Researcher: This site poses a mixed chemical problem. Greasy and aromatic side chains on the target's strands sit among arginines and acids, so a binder has to fill the oily part while pairing its charges correctly. The target is a DUF4279 domain-containing protein from an unclassified Candidatus Rokubacteria, and the binder is a nanobody. Both are numbered sequentially along the chains shown.
Target sequence: MERYTLDLLIDHPDMSPDTITRRLGLAPQYSWARGEPRRTPAGTRLGGVRRETMWRHVIRKKGRRNFFGGLREFVTRLRRKRDFLAQLTSGGGRVTLIVNLPGDVNMGDVLEPQTLRLLSELGMELGVEVFPKMR
Starting nanobody: QVQLQESGGGLVQAGGSLRLSCAASGSTVYNATSTWYRQAPGKQREWVATMYYNGSTEYASSVEGRFTLSRDNAKNTVYLQMNSLKPEDTAVYYCNLLKFGMEYWGQGTQVTVSS

Predicted starting complex, target first:
């Protein structure tokens, strides 16, 4: 069964993760606020504080062969949030949409000019990560 | 797998300089936020300096003006230039890399500043 993920990653110098969640209407799987104490996932304090806000929403896809088509669908829905995305980037934030692909299968797709224009219009970066699967 | 290797620590007299290196493998330092922390014996790890993905830097007040971050993308390495060292700077220095929401740590390198 072919799988990939689409991750919306936001880094911001000071906007809270709760504001990002509310304004986008998307719940993050991972987040922290600037100034939050650093901790391991188990909760052990590491010393120091987070120096910027991080917010990451993960969309898992199954059975899809057209991962740039899935990306286009998601970016199109984000168009309704254009003003907020502009607020994020003008405030020093960084908005990245990451396609995470398995590295042990043949996966290819075409990124259409319309999708490229949407990403540019919304001030979004595109990341692609390929993860080898050793099993 | 991402791995970080610190180097460049050692013994130096007060007022001296050292350059710490943090070499990354399995990921690039470009488009990542890198941070140096330090830990003196019996103390908690404290923040020293951060270089953000866009190249901007922040420094703890205790090191501002004496320490300088830089990045060499071709060598996939982040540097901490430490000048005008003081005995208070004695610690193990740790490199941290944050990329796409994932954090990675090096093993640390010892810096000892004698008076």
């Amino acid at each position: 069964m072919e799988r990939y993920t689409l991750d919306l990653l936001i880094d911001h110098p000071d906007m809270s993760p709760d504001t990002i969640t509310r304004r986008l209407g998307l719940a993050p799987q991972y987040s922290w606020a600037r100034g939050e104490p650093r901790r391991t996932p188990a909760g052990t304090r590491l010393g120091g504080v987070r120096r910027e806000t991080m917010w990451r929403h993960v969309i898992r896809k199954k059975g899809r062969r057209n991962f740039f088509g899935g990306l286009r669908e998601f970016v199109t829905r984000l168009r309704r949030k254009r003003d907020f995305l502009a607020q994020l980037t003008s405030g020093g934030g960084r908005v990245t949409l990451i396609v995470n692909l398995p590295g042990d299968v043949n996966m290819g797709d075409v990124l259409e000019p319309q999708t490229l224009r949407l990403l540019s219009e919304l001030g979004m970066e595109l990341g692609v990560e390929v993860f080898p699967k050793m099993r | 797998q991402v791995q970080l290797q610190e180097s460049g620590g050692g013994l130096v007299q007060a007022g001296g300089s050292l350059r710490l290196s943090c070499a990354a493998s399995g990921s690039t330092v470009y488009n990542a936020t890198s941070t140096w922390y330090r830990q003196a014996p019996g103390k908690q790890r404290e923040w020293v300096a951060t270089m953000y993905y866009n190249g901007s830097t922040e420094y703890a007040s205790s090191v501002e003006g004496r320490f300088t971050l830089s990045r060499d993308n071709a060598k996939n390495t982040v540097y901490l230039q430490m000048n005008s060292l003081k005995p208070e700077d004695t610690a193990v220095y740790y490199c941290n890399l944050l990329k796409f929401g994932m954090e990675y740590w090096g093993q640390g390198t010892q810096v000892t500043v004698s008076s």

Modeller: Every structure and outcome here is computed, from scores given to model-built interfaces; none is measured. In the starting model, binder F100 in CDR3 lies against target L9, I98 and E129, and its backbone hydrogen-bonds to R56. Binder L98 touches W32. Around them, binder E58 forms a salt bridge with R51, and E103 with R38 and R50. In CDR2, binder Y52 rests on R51 and E52, and Y53 on R94.

Researcher: Trial 1 is Y52R+F100V. What happens when CDR2 gains a positive charge and CDR3 loses its aromatic ring?

Modeller: The pair scores level with the starting design, which stays in place. R52 forms a salt bridge with target E52 and a hydrogen bond to the backbone of G92. V100 keeps the backbone bond to R56 but touches only I98, losing L9 and E129. Perhaps the new charge pairing offsets the lost packing, but the pair can't separate the two effects.

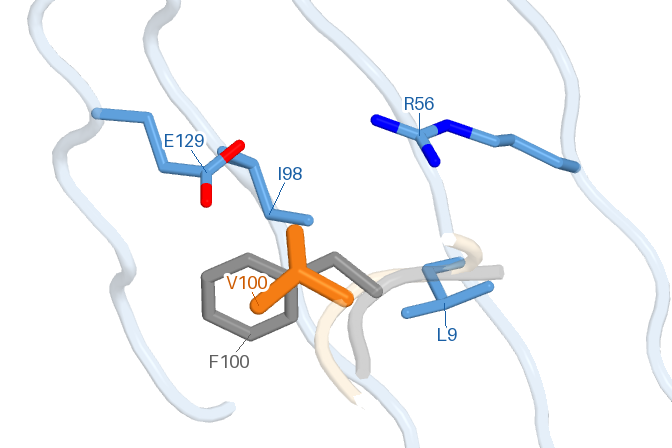
F100V in close-up, with the old side chain gray, the new one orange and target residues L9, R56, I98 and E129 blue. Dashes in these pictures mark polar contacts in a single prediction; the text counts only contacts that most of the models share.

Researcher: Trial 2 is T33S, a trim of one methyl group in CDR1, close to target E52.

Modeller: No real change is computed, and the starting design remains the best. Threonine makes only marginal contact with E52, and so does serine. With so little contact to begin with, there is probably little to lose.

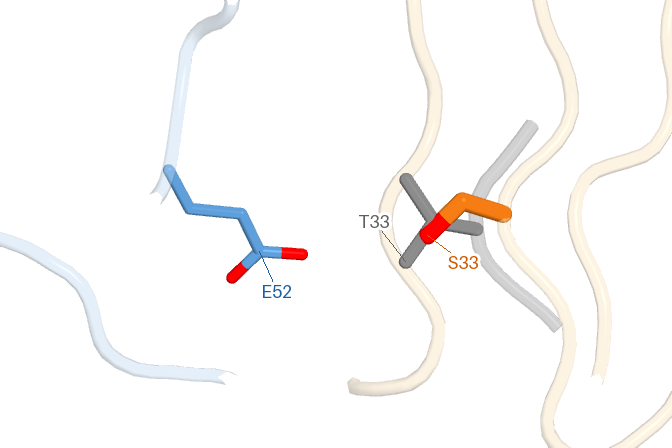
T33S beside target residue E52.

Researcher: Trial 3 is Y52F, which removes only the hydroxyl from the CDR2 tyrosine.

Modeller: The modelled interaction gets stronger, and this becomes the best design so far. F52 still lies against target R51 and E52. The tyrosine's hydroxyl has no recorded hydrogen bond, so losing it probably costs little. Nearby, binder T33 now hydrogen-bonds to E52 and Y53 reaches D11, though the contacts don't show why these follow.

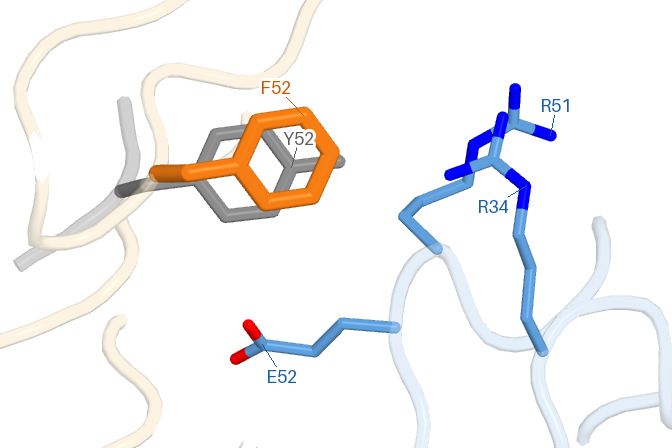
Y52F near target residues R34, R51 and E52.

Researcher: Trial 4 is A32M+F100P. A32 in CDR1 has no steady target contact, while F100 is central to the CDR3 contact.

Modeller: This scores far below the best design so far, which is kept. The model no longer settles on a trustworthy placement, so there are no new contacts to interpret. Proline lacks the aromatic ring that rests on I98 and E129, a likely handicap, but M32 could contribute too.

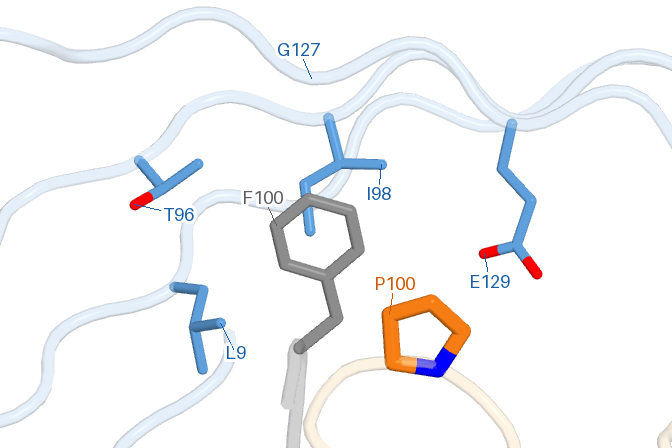
F100P and the target residues around it, L9, T96, I98, G127 and E129.

Researcher: Trial 5 is F100H alone. Histidine keeps a ring but makes it smaller and more polar.

Modeller: It is computed to be unfavorable, so F100 stays. H100 keeps the backbone bond to R56 and the contacts with I98 and E129, and even adds a hydrogen bond to E129. That extra bond doesn't rescue it; a more polar ring is probably a poorer match for the greasy I98.

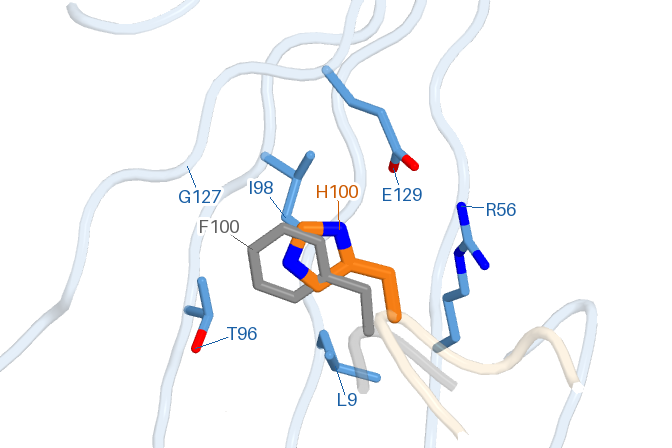
F100H among target residues L9, R56, T96, I98, G127 and E129.

Researcher: Trial 6 is N31L in CDR1, where the asparagine's backbone hydrogen-bonds to target R94.

Modeller: The modelled interaction gets weaker, and the substitution is dropped. L31 has no steady contact with the target, and the backbone bond to R94 is gone. Binder Y53 also loses its contacts with D11 and E52. Leucine's oily side chain can't make up for this by pairing with the polar groups nearby.

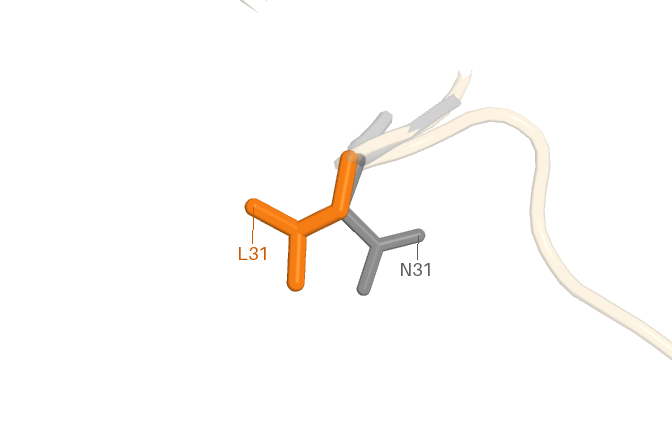
N31L, with the old binder laid onto the new pose; no target residue is close enough to be drawn.

Researcher: Trial 7 is F100E, which puts a negative charge where the phenylalanine meets I98 and E129.

Modeller: It scores far below the best design so far, which stands. No reliable pose emerges. A likely reason is charge: glutamate is a poor partner for greasy I98 and would be repelled by the target's own E129.

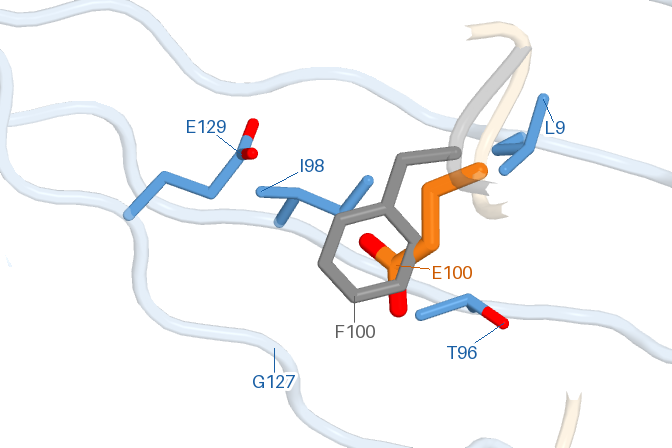
F100E laid onto the earlier design's pose, with target residues L9, T96, I98, G127 and E129.

Researcher: Trial 8 is F52R+L98F: arginine again in CDR2, and a larger, aromatic side chain in CDR3.

Modeller: The result is a tie, so nothing is carried forward. R52 forms a salt bridge with target E52 but gives up R51. F98 keeps W32 and adds M54. Meanwhile, binder T33 loses its bond to E52, and Y53 loses D11 and E52. Gains and losses may simply balance.

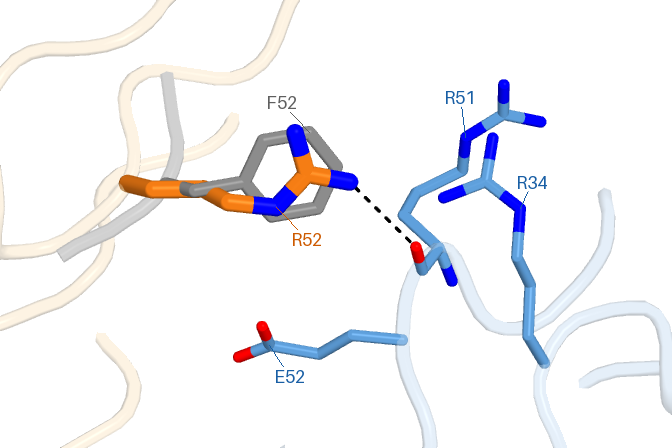
F52R with target residues R34, R51 and E52.

Researcher: Trial 9 is F100S+E103L. One substitution shrinks the central aromatic, and the other removes the acid that pairs with target R38 and R50.

Modeller: The pair is strongly unfavorable by computation, and the best design so far is unchanged. The model finds no dependable placement. Serine offers little greasy surface, and leucine can't form a salt bridge with either arginine; both losses plausibly hurt, but their shares are unknown.

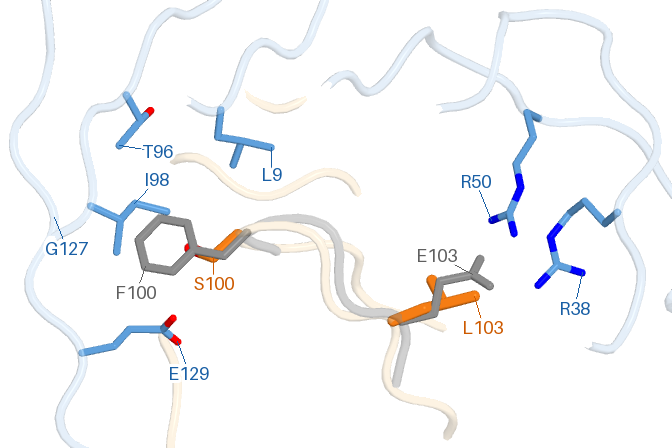
F100S and E103L laid onto the earlier design's pose, with target residues L9, R38, R50, T96, I98, G127 and E129.

Researcher: Trial 10 is Y53R+E103D. Y53 touches D11, E52 and R94 and hydrogen-bonds to the backbone of G92; E103 holds its two arginines.

Modeller: This pair scores above the previous best and replaces it. R53 forms salt bridges with target D11 and E125, which probably outweigh its closeness to the like-charged R94. D103 keeps both of the glutamate's salt bridges. N31 loses its backbone bond to R94, so that bond isn't essential here. Neither substitution is tested alone.

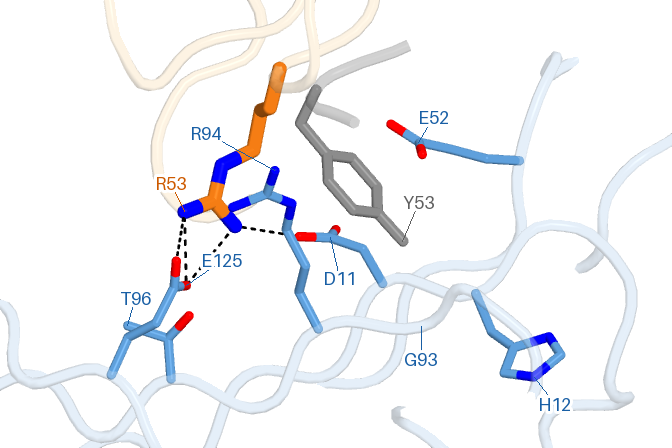
Y53R near target residues D11, H12, E52, G93, R94, T96 and E125.

Researcher: Trial 11 is R53V+F100V, with valine replacing both the new arginine and the central phenylalanine.

Modeller: The modelled interaction becomes far weaker, and both original residues stay. No pose can be trusted. Valine can't pair with D11 or E125, and at 100 it offers less surface than phenylalanine. Either loss could matter. F100V draws level in trial 1, but there it comes with Y52R in a different background.

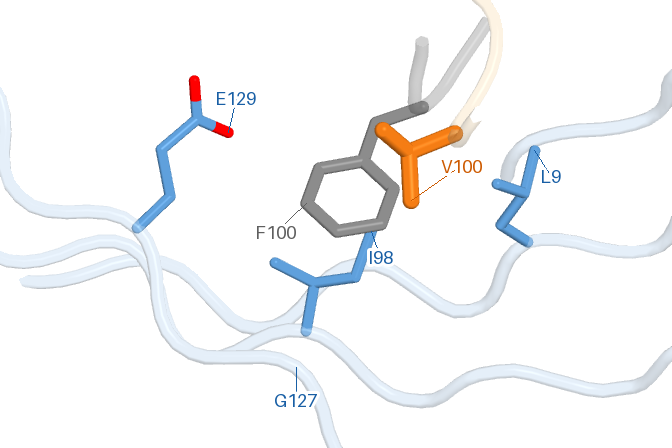
F100V with target residues L9, I98, G127 and E129.

Researcher: Trial 12 is G101M. This CDR3 glycine has only slight contact with L9, W32, M54 and R56.

Modeller: It is computed to be favorable and becomes the best design so far. M101 lies against L9, Y30, S31, W32, M54 and R56. As a single substitution, it isolates the effect: a long, greasy side chain probably fills space that glycine leaves empty.

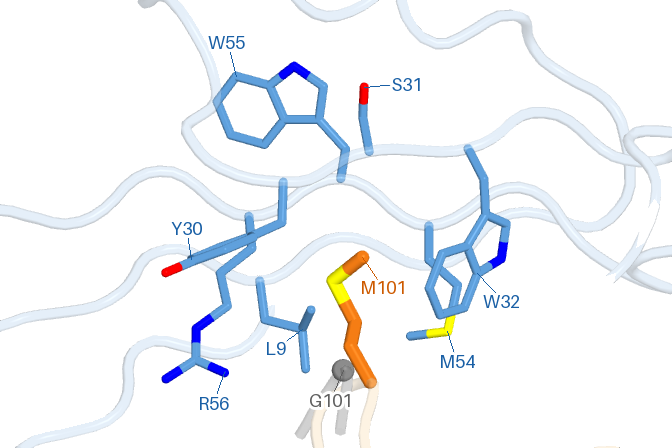
G101M surrounded by target residues L9, Y30, S31, W32, M54, W55 and R56.

Researcher: Trial 13 is F100I, greasy like phenylalanine but without the aromatic ring.

Modeller: It falls far below the best design so far, so phenylalanine stays. The pose is no longer reliable. Since isoleucine is also hydrophobic, greasiness alone seems insufficient; the flat ring's size and shape probably matter too.

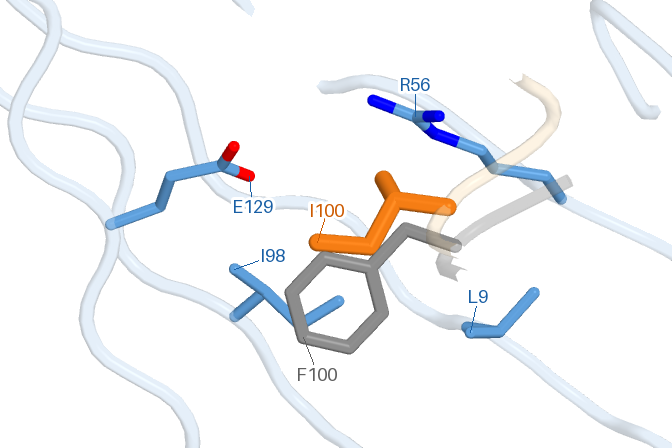
F100I with target residues L9, R56, I98 and E129.

Researcher: Trial 14 is R53K+L98I. Both are conservative: the charge stays at 53, and the side chain at 98 stays greasy.

Modeller: Even so, the pair scores below the best design so far and isn't kept. K53 keeps the salt bridge with D11 but loses the one with E125. I98 of the binder touches M54 instead of W32. The lost charge pair is a plausible cause, though the change at 98 may share the blame.

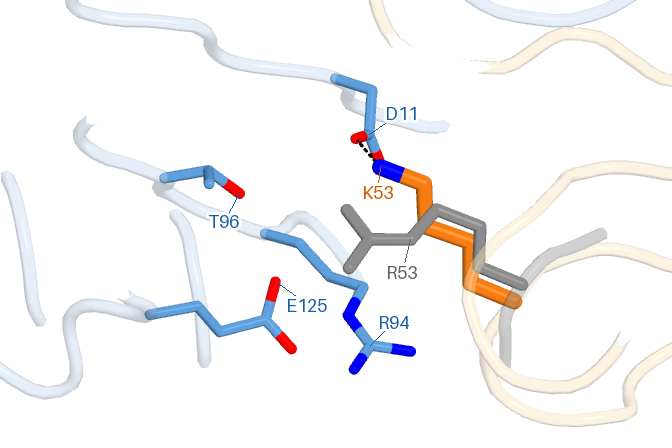
R53K with target residues D11, R94, T96 and E125.

Researcher: Trial 15 is T33F+S56K. T33 in CDR1 hydrogen-bonds to target E52, while S56 in CDR2 has no steady contact.

Modeller: The modelled interaction gets stronger, and this pair becomes the new best. F33 gives up the hydrogen bond but lies against D11, E52 and M54. Its larger aromatic surface probably helps, especially beside M54. K56 touches nothing steadily, so its contribution is unclear.

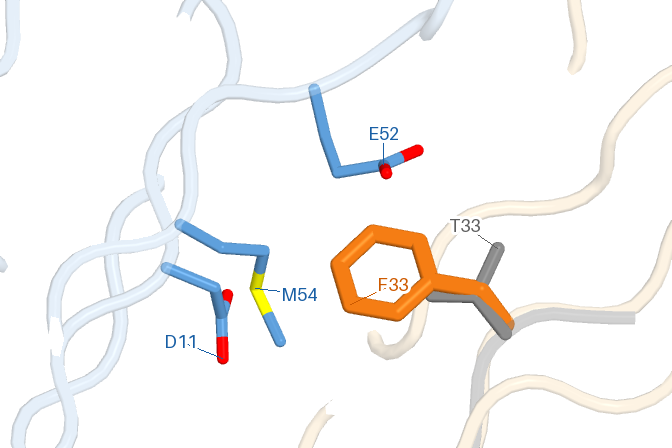
T33F with target residues D11, E52 and M54.

Researcher: So which design ends up best overall?

Modeller: The one from trial 15, which carries T33F, Y52F, Y53R, S56K, G101M and E103D. It is predicted to be far better than the start, with a confident modelled interface. Whether it really binds is unknown.
Final design: QVQLQESGGGLVQAGGSLRLSCAASGSTVYNAFSTWYRQAPGKQREWVATMFRNGKTEYASSVEGRFTLSRDNAKNTVYLQMNSLKPEDTAVYYCNLLKFMMDYWGQGTQVTVSS

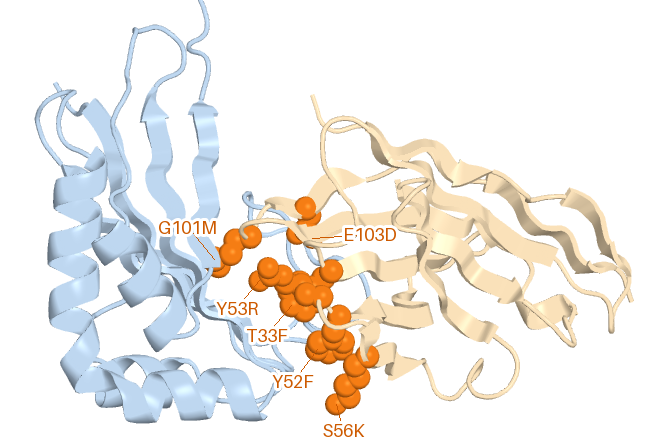
The whole final complex, with the target pale blue, the binder pale orange and the side chains that differ from the start shown as orange spheres.

Researcher: What does this target want from a binder?

Modeller: The predictions favor a greasy CDR3 centre ringed by well-matched charges. At 100, keep phenylalanine: histidine, glutamate and isoleucine each lose when tested alone, and valine at best draws level, in a pair. At 101, methionine is clearly favored over glycine. At 98, leucine serves well, but its alternatives are tested only in pairs.

For charge, arginine at 53 suits D11 and E125, and an acid at 103 suits R38 and R50, with aspartate and glutamate both making those bridges. E58 also pairs with target arginines, R34 and R51 in the final model, but is never varied. At 52, phenylalanine is favored over tyrosine, while arginine only ties, in pairs. At 33, a large aromatic looks promising, though it arrives together with S56K.

Avoid polar or acidic replacements at 100, leucine at 31, and changes that leave the target's charged residues without partners.